Design review: a minibinder for a Streptomyces multicopper oxidase

The target is the multicopper oxidase mco from Streptomyces sp. ADI95-16, possibly a single domain of it: MTRQSKDASTVPAQLRALPALPEATNVRDMKLSFSPSGEEFAINDKTFDPNRIDTQIKEGTTEIWRITNADPAETPFGPVNHTFHMHLVPFRVLDRDGKPPLPGENGLKDTVLVRPGETVRVQATFSGYRGRYMYHCHLQEHSDIGMMAQMEIV

The starting design is a minibinder of 67 residues: SRRRRREFDRILERLLREARRRGFSVDEVRYYMNMFYVMNIRGRRVSSRELERRAEEFFEKLLRFLQ

Modelled complex:
């Protein structure tokens, strides 16, 4: 069950130069990490289950998703990076750790890099779509059976 | 595959006993070894001999990192 809150007051000035964004009505947290108990990459400590709806969204709403990479920056094989990908519904990057988006992160995206320890806030409007869709880490080794989840737009 | 994962688990069990003998946290070593498997082995064509060689190589690198 996902906590919800409103967070429209922090929209970066750069995004304000684009077409006006609808006001966000919900804020959700998405933690990307390797789950020690599951021995697999996961979102909010859950691995993919095709029979489970992980996030239910009311059609027509605008939400802010706070996407956090909780995996290590230093390991024997380097930093554990994640990319966050959402099917169908485009999003805009609001900020990265409270700072403006990086160059190249402007406009509508379907994927964003989240480095270890970073939290990236994205905003999406779920209008015109109903049904079940996926969101997942776009690195194939992380998402094949692990870091992938279902949303349902109702 | 299930066979490849089972082979890795057998190797991992042995390596975790060695890690314990050397004074390392078994839980911490298991965490990184499982991440190594998912990131570097799963979904790739790796022979049983190469799997063991690569697992042992990473294990030694990991222990040096954790020192």
């Amino acid at each position: 069950m996902t906590r919800q809150s409103k967070d429209a007051s922090t929209v970066p000035a750069q995004l304000r130069a684009l077409p006006a964004l609808p006001e966000a009505t919900n804020v959700r947290d998405m933690k990307l990490s390797f789950s020690p108990s599951g021995e697999e990459f996961a979102i909010n400590d859950k691995t993919f289950d095709p029979n489970r709806i992980d996030t239910q969204i009311k059609e027509g709403t605008t939400e802010i998703w706070r996407i956090t990479n909780a995996d290590p920056a230093e390991t024997p094989f380097g930093p554990v990076n994640h990319t966050f990908h959402m099917h169908l519904v485009p999003f805009r990057v609001l900020d990265r750790d409270g700072k403006p988006p990086l160059p190249g992160e402007n406009g509508l995206k379907d994927t964003v890099l989240v480095r270890p320890g970073e939290t990236v806030r994205v905003q999406a409007t779920f209008s015109g779509y109903r049904g079940r869709y996926m969101y997942h880490c776009h690195l194939q080794e992380h998402s094949d059976i692990g870091m992938m989840a279902q949303m349902e737009i109702v | 595959s299930r066979r490849r994962r089972r082979e890795f688990d057998r190797i991992l069990e042995r390596l975790l006993r060695e890690a314990r003998r050397r004074g390392f946290s078994v839980d911490e070593v298991r965490y990184y070894m499982n991440m190594f498997y998912v990131m570097n082995i799963r979904g790739r064509r790796v022979s049983s001999r190469e799997l063991e060689r690569r697992a042992e190589e990473f294990f030694e690198k990991l222990l040096r990192f954790l020192q």

All structures and binding changes described here are computed from predicted interfaces, and none is measured.

The site on the target combines the strand residues Phe34 and Phe41 with a loop running through Thr75, Pro76 and Phe77. Acidic loop residues, including Glu39, Glu40 and Glu141, border this largely nonpolar surface. The binder's second helix lays Tyr31, Tyr32, Asn34, Met35, Val38 and Met39 across it, while Phe58, Lys61, Leu62 and Phe65 of the third helix gather around the target's Pro76. Binder Arg5, in the first helix, forms a salt bridge with target Glu39, and the binder's loop residues Arg42 and Arg44 pair with target Glu40 and Glu141, respectively.

Each variant carries swaps in the binder and is compared with the parent, the best design up to that point.

Variant 1. Met35→Gln with Phe65→Tyr gives a predicted loss. In the second helix, Met35 touches the target's Phe34, Phe41 and Phe77. Glutamine gives up Phe41 and gains a backbone hydrogen bond with target Gly38. In the third helix, Tyr65 keeps the target's Thr75 and Pro76 but loses Glu74. A polar amide probably suits the aromatic patch less well than methionine does, though either swap could be responsible.

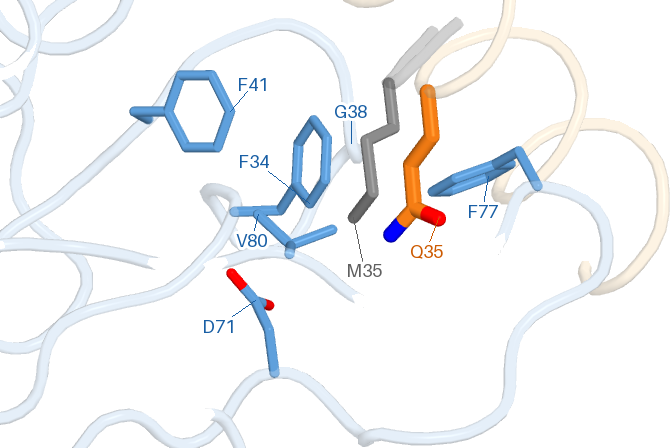
Met35→Gln near target Phe34, Gly38, Phe41 and Phe77, with the old side chain gray, the new one orange and the target's residues blue. The close-ups each come from a single predicted structure, whose polar contacts are dashed; the text follows the consensus of the predictions, so the two can differ.

Variant 2. Asn34→Arg and Val38→Asn, both in the second helix, score below the parent. Arg34 makes a salt bridge with target Glu39, and Asn38 hydrogen-bonds to the same glutamate. However, both positions lose the target's Phe34, position 38 also loses Phe41, and binder Arg42 parts from target Glu40. Exposed polar bonds compete with water, so they may be poor compensation for lost nonpolar contact.

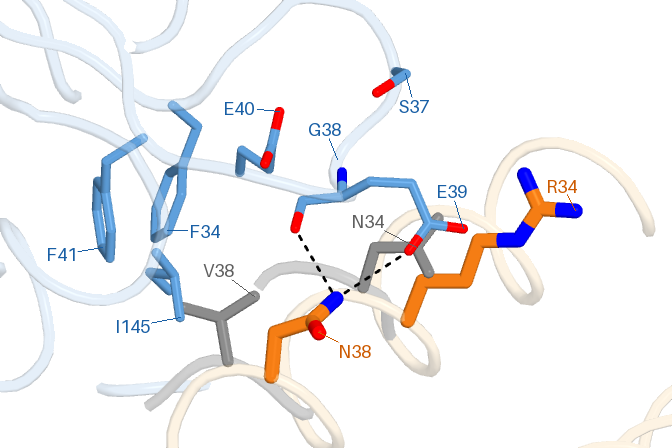
Asn34→Arg and Val38→Asn beside target Phe34, Glu39, Glu40 and Phe41.

Variant 3. Phe36→Tyr with Arg54→Met leaves predicted binding essentially unchanged, and the parent stays. Either ring at position 36 of the second helix only grazes target Phe77. Position 54, in the third helix, has no lasting contact with the target before or after. The result is consistent with changes at the fringe of the interface.

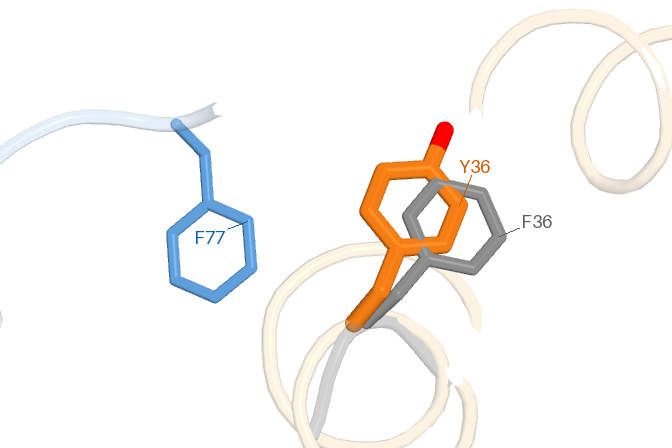
Phe36→Tyr next to target Phe77.

Variant 4. The combination of Val38→Ile and Arg42→Lys is computed to be unfavorable. The variant cannot be placed reliably on the target, so its contacts are unknown. In the parent, Val38 rests against the target's Phe34 and Phe41, while Arg42 pairs with Glu40 and touches Ile145. Isoleucine may crowd the rings, or lysine may not replace arginine's broad guanidinium group, but both explanations are speculative.

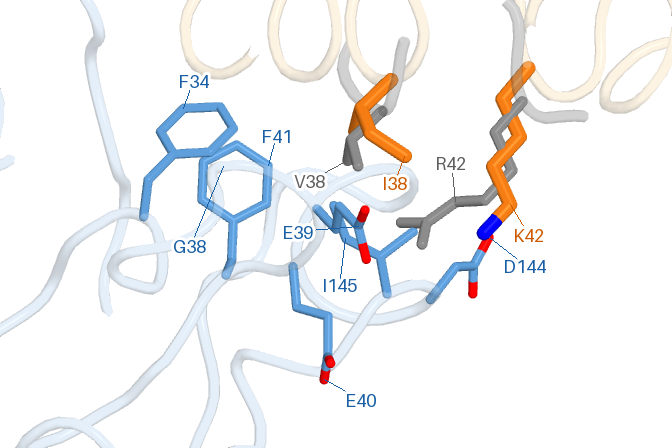
Val38→Ile and Arg42→Lys with target Phe34, Glu40, Phe41 and Ile145.

Variant 5. With Phe36→Tyr and Arg42→Phe, the design underperforms in silico. Tyr36 makes fuller contact with target Phe77, but Phe42 gives up the target's Glu40 and Ile145 and merely brushes Asp144. The salt bridge from binder Arg5 to target Glu39 also disappears. Because Tyr36 belongs to a neutral pair in variant 3, suspicion falls on removing a positive charge from this acidic border.

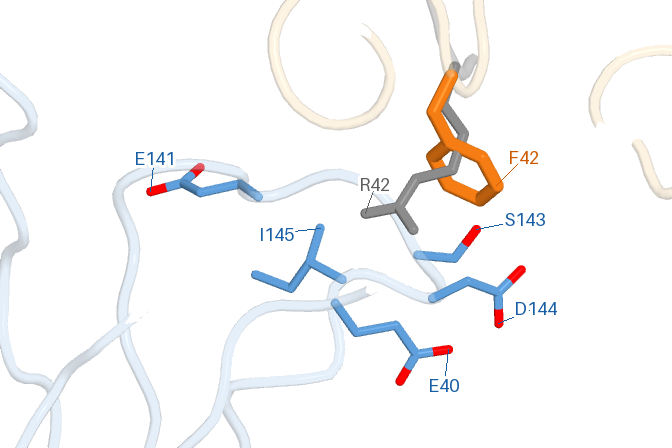
Arg42→Phe near target Glu40, Asp144 and Ile145.

Variant 6. Met35→Glu together with Leu62→Ile produces a large predicted loss. No dependable binding mode emerges. Glutamate would put a negative charge where methionine meets the target's phenylalanines, at a likely high cost in lost hydration. Isoleucine, which branches close to the backbone, could also disturb the third helix where Leu62 meets target Pro76.

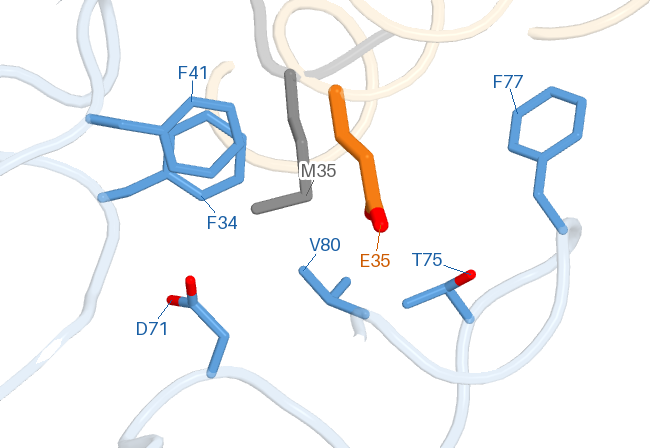
Met35→Glu among target Phe34, Phe41 and Phe77.

Variant 7. Pairing Met35→Gln with Phe58→Thr is expected to reduce affinity. The position of the binder again becomes uncertain. Both original side chains touch target Phe77, and Phe58 also covers Pro76, so polar replacements plausibly weaken the hold on that loop from both helices. Every variant so far with a polar residue at binder position 35 scores lower, although each carries a second swap.

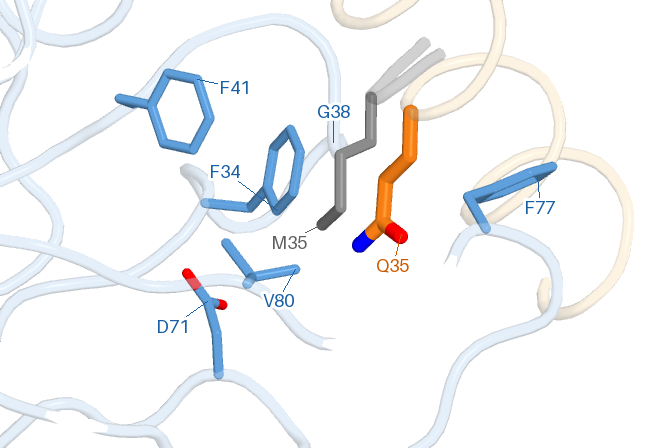
Met35→Gln with target Phe34, Gly38, Phe41 and Phe77.

Variant 8. Met39→Leu and Phe58→Met bring a large predicted gain, and this design becomes the parent. Leu39, in the second helix, keeps methionine's contacts with the target's Phe41 and Phe77 and adds Leu139. Met58 preserves the contacts with target Pro76 and Phe77, while binder Met35 now reaches target Pro72. Branched leucine may fill its hydrophobic recess better, and flexible methionine may adapt more readily to the loop, but their contributions cannot be separated. The gain comes even though binder Asp9 now lies near the like-charged target Glu39.

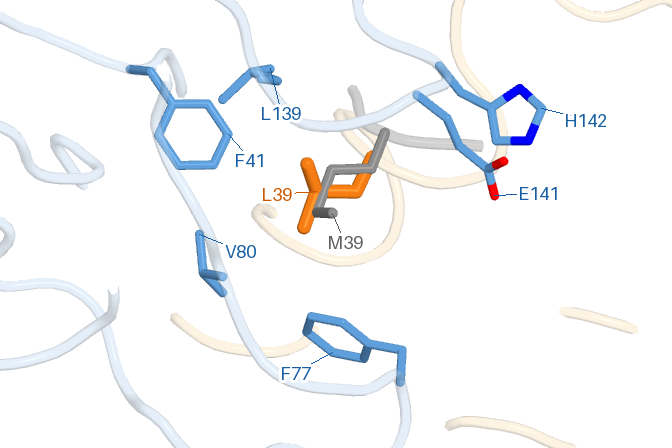
Met39→Leu beside target Phe41, Phe77, Val80 and Leu139.

Variant 9. Tyr31→Phe with Tyr32→Trp scores far below the new parent. In the second helix, Trp32 extends the old contact with target Thr75 to Pro72, Pro76 and Phe77. Phe31, however, leaves the target's Phe34 for Ser37 and Gly38. Binder Asn34 also loses target Phe34, and binder Met35 loses target Pro72. The bulky indole or the missing hydroxyl may shift the helix, so that broader contact at one position comes at its neighbors' expense.

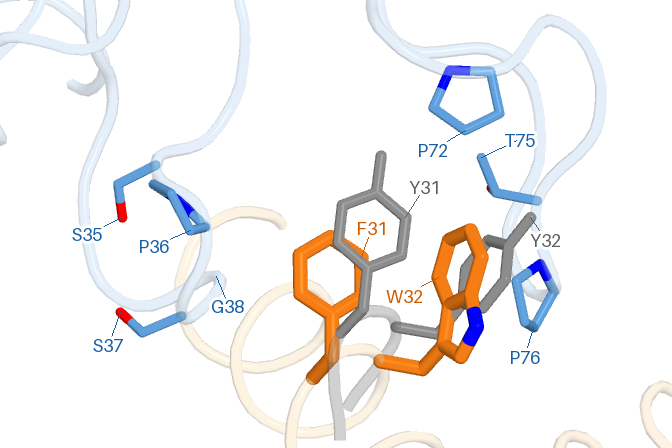
Tyr31→Phe and Tyr32→Trp with target Pro36, Ser37, Gly38, Pro72, Thr75 and Pro76.

Variant 10. Arg42→Lys plus Phe65→Leu is computed to be unfavorable. Lys42 retains the salt bridge with target Glu40, although binder Arg5 loses its bridge to target Glu39. Where Phe65 spans the target's Glu74, Thr75 and Pro76, leucine reaches only Thr75. Reduced coverage of the loop is a likely cause, but lysine, also present in variant 4, may contribute.

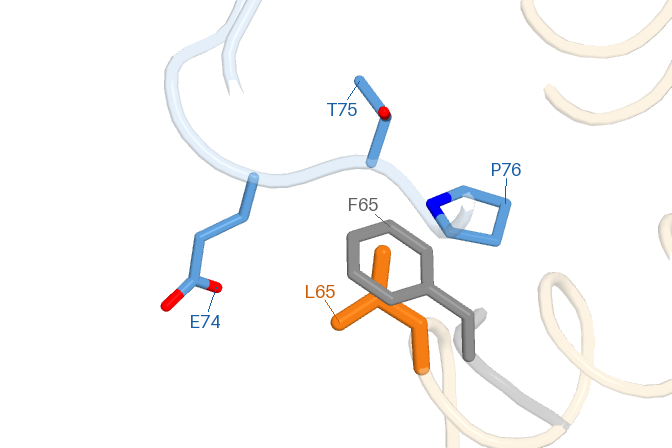
Phe65→Leu against target Glu74, Thr75 and Pro76.

Variant 11. A large predicted loss follows Phe36→His and Arg44→Trp. Histidine maintains the contact that Phe36 makes with target Phe77 in this parent. Arg44 here lies against target His142 and hydrogen-bonds to it, whereas tryptophan finds no steady partner. Binder Tyr31 and Asn34 also slip off target Phe34. Losing the arginine may loosen this edge of the interface, though the more polar ring at position 36 could matter too.

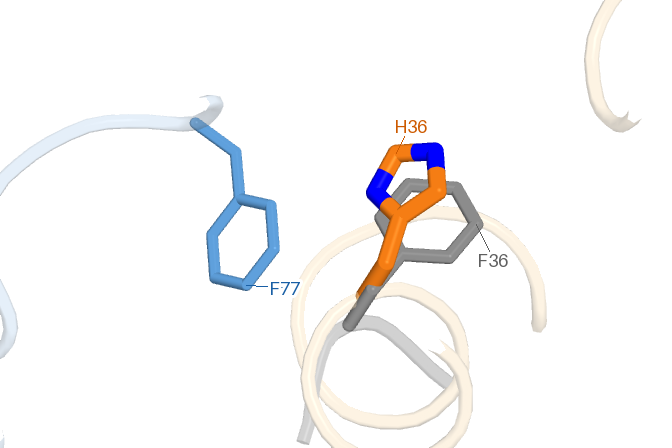
Phe36→His next to target Phe77.

Variant 12. Arg44→Met with Lys61→Phe underperforms in silico by a wide margin. Methionine, like tryptophan, fails to keep arginine's contact with target His142. In the third helix, Phe61 still touches target Pro76, but its side chain cannot donate lysine's hydrogen bond to the proline's backbone. Binder Met58 loses that proline as well. Both swaps remove a positive charge and a hydrogen-bond donor, which probably suits this acidic site poorly.

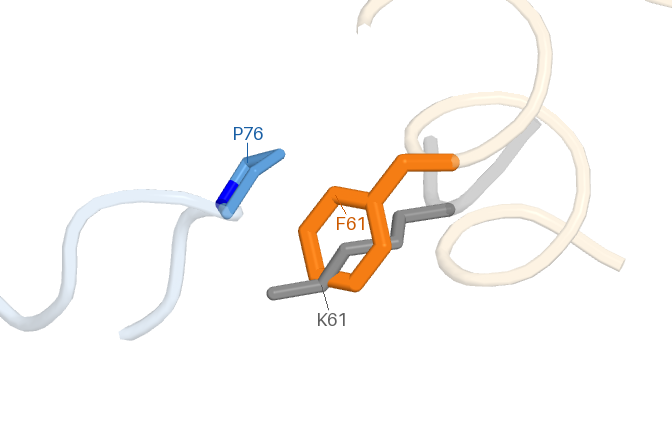
Lys61→Phe beside target Pro76.

Variant 13. Arg5→Lys and Met58→Gln are expected to reduce affinity sharply. Lys5 preserves the salt bridge with target Glu39. Gln58 only skims the target's Pro76 and Phe77, which methionine contacts firmly, and binder Met35 loses target Pro72. Glutamine is close to methionine in size, so its polarity is the likelier problem, in line with the result for threonine in variant 7.

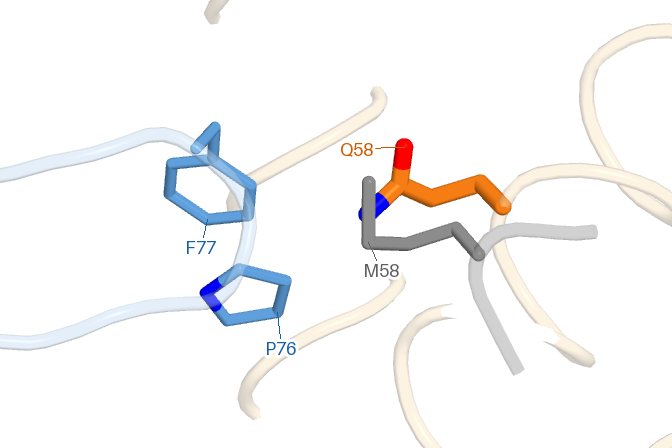
Met58→Gln near target Pro76 and Phe77.

Variant 14. Phe36→Tyr combined with Ala55→Leu outperforms the parent in silico, and both swaps are carried forward. Tyr36 touches target Phe77 just as phenylalanine does, position 55 of the third helix has no persistent target contact either way, and binder Tyr31 loses target Pro36. These contacts do not explain the gain. Leucine might steady the binder's own helices, but it is never tested alone, and the earlier variants with Tyr36 have a different parent.

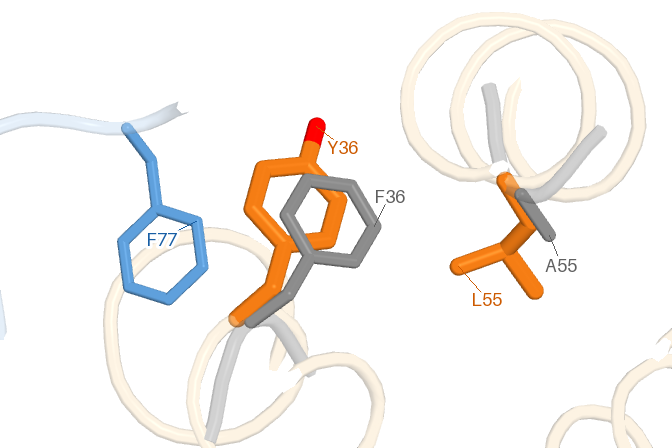
Phe36→Tyr and Ala55→Leu, shown with target Phe77.

Variant 15. Leu62→Ala with Phe65→Val scores far below the updated parent. Alanine hardly reaches target Pro76, and valine keeps that proline while losing Glu74 and Thr75. In the second helix, binder Leu39 also loses target Leu139. Shrinking both side chains probably leaves the third helix too little bulk to cover the loop and may unsettle the rest of the interface.

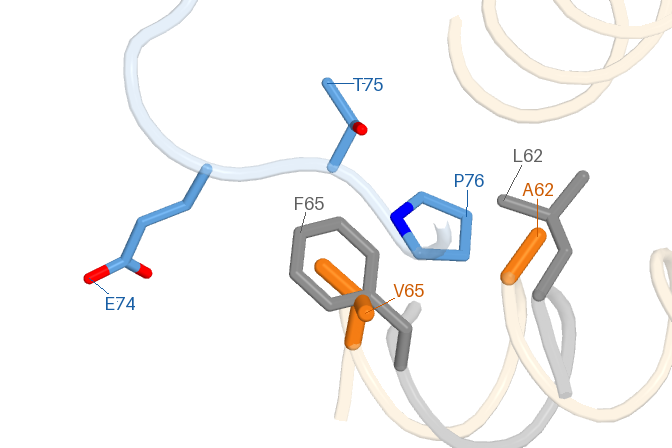
Leu62→Ala and Phe65→Val with target Glu74, Thr75 and Pro76.

Variant 16. Arg5→Leu and Tyr32→Arg are computed to be strongly unfavorable. The resulting complex is too uncertain for its contacts to be read. In the parent, Arg5 lies against target Glu39, and Tyr32 rests on the target's Thr75 and Phe77. The swaps remove a positive charge beside an acid and introduce one at a largely nonpolar contact, and either could account for the loss.

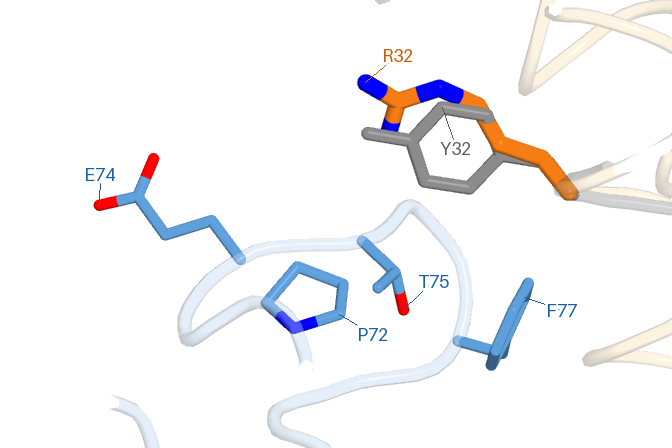
Tyr32→Arg, laid onto the parent's pose, with target Pro72, Glu74, Thr75 and Phe77.

The best design overall is variant 14, which carries Phe36→Tyr, Met39→Leu, Ala55→Leu and Phe58→Met. It scores far above the starting design and has a confidently predicted interface.

Its sequence is: SRRRRREFDRILERLLREARRRGFSVDEVRYYMNMYYVLNIRGRRVSSRELERRLEEMFEKLLRFLQ

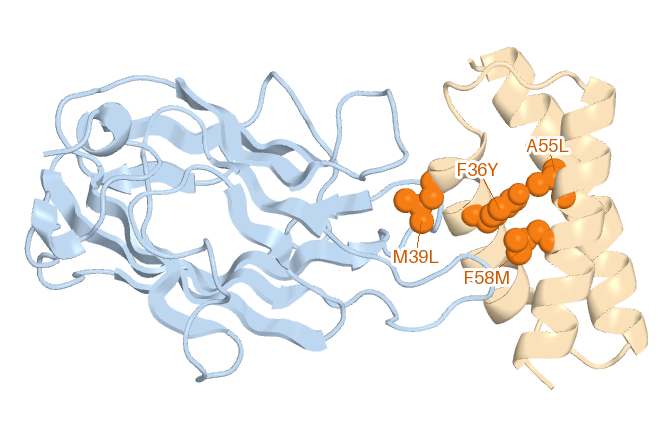
The final complex, with the target pale blue, the binder pale orange and the side chains that differ from the start as orange spheres.

For this target, the predictions favor a nonpolar center with hydrogen-bond donors and positive charges around it, although paired swaps make each individual preference an inference. In the binder's second helix, Met35, Val38 and Leu39 cover the target's Phe34, Phe41 and Phe77, with Leu39 extending to Val80 and Leu139. Tyrosines at binder positions 31, 32 and 36 flank this core. The third helix does best with flexible, nonpolar Met58 and bulky Leu62 and Phe65 around target Pro76, while binder Lys61 bonds to that proline's backbone. Binder Leu55 is worth keeping, though its role is unresolved. At the border, the predictions favor arginine at binder positions 5, 42 and 44, facing the target's Glu39, Glu40 and Glu141, respectively.

They disfavor polar side chains at binder positions 35, 38 and 58, smaller ones at 62 and 65, and nonpolar replacements for the interface arginines or Lys61. Added bulk at 32 or 38 also calls for caution, as does any new contact that comes at the cost of the binder's hold on target Phe34.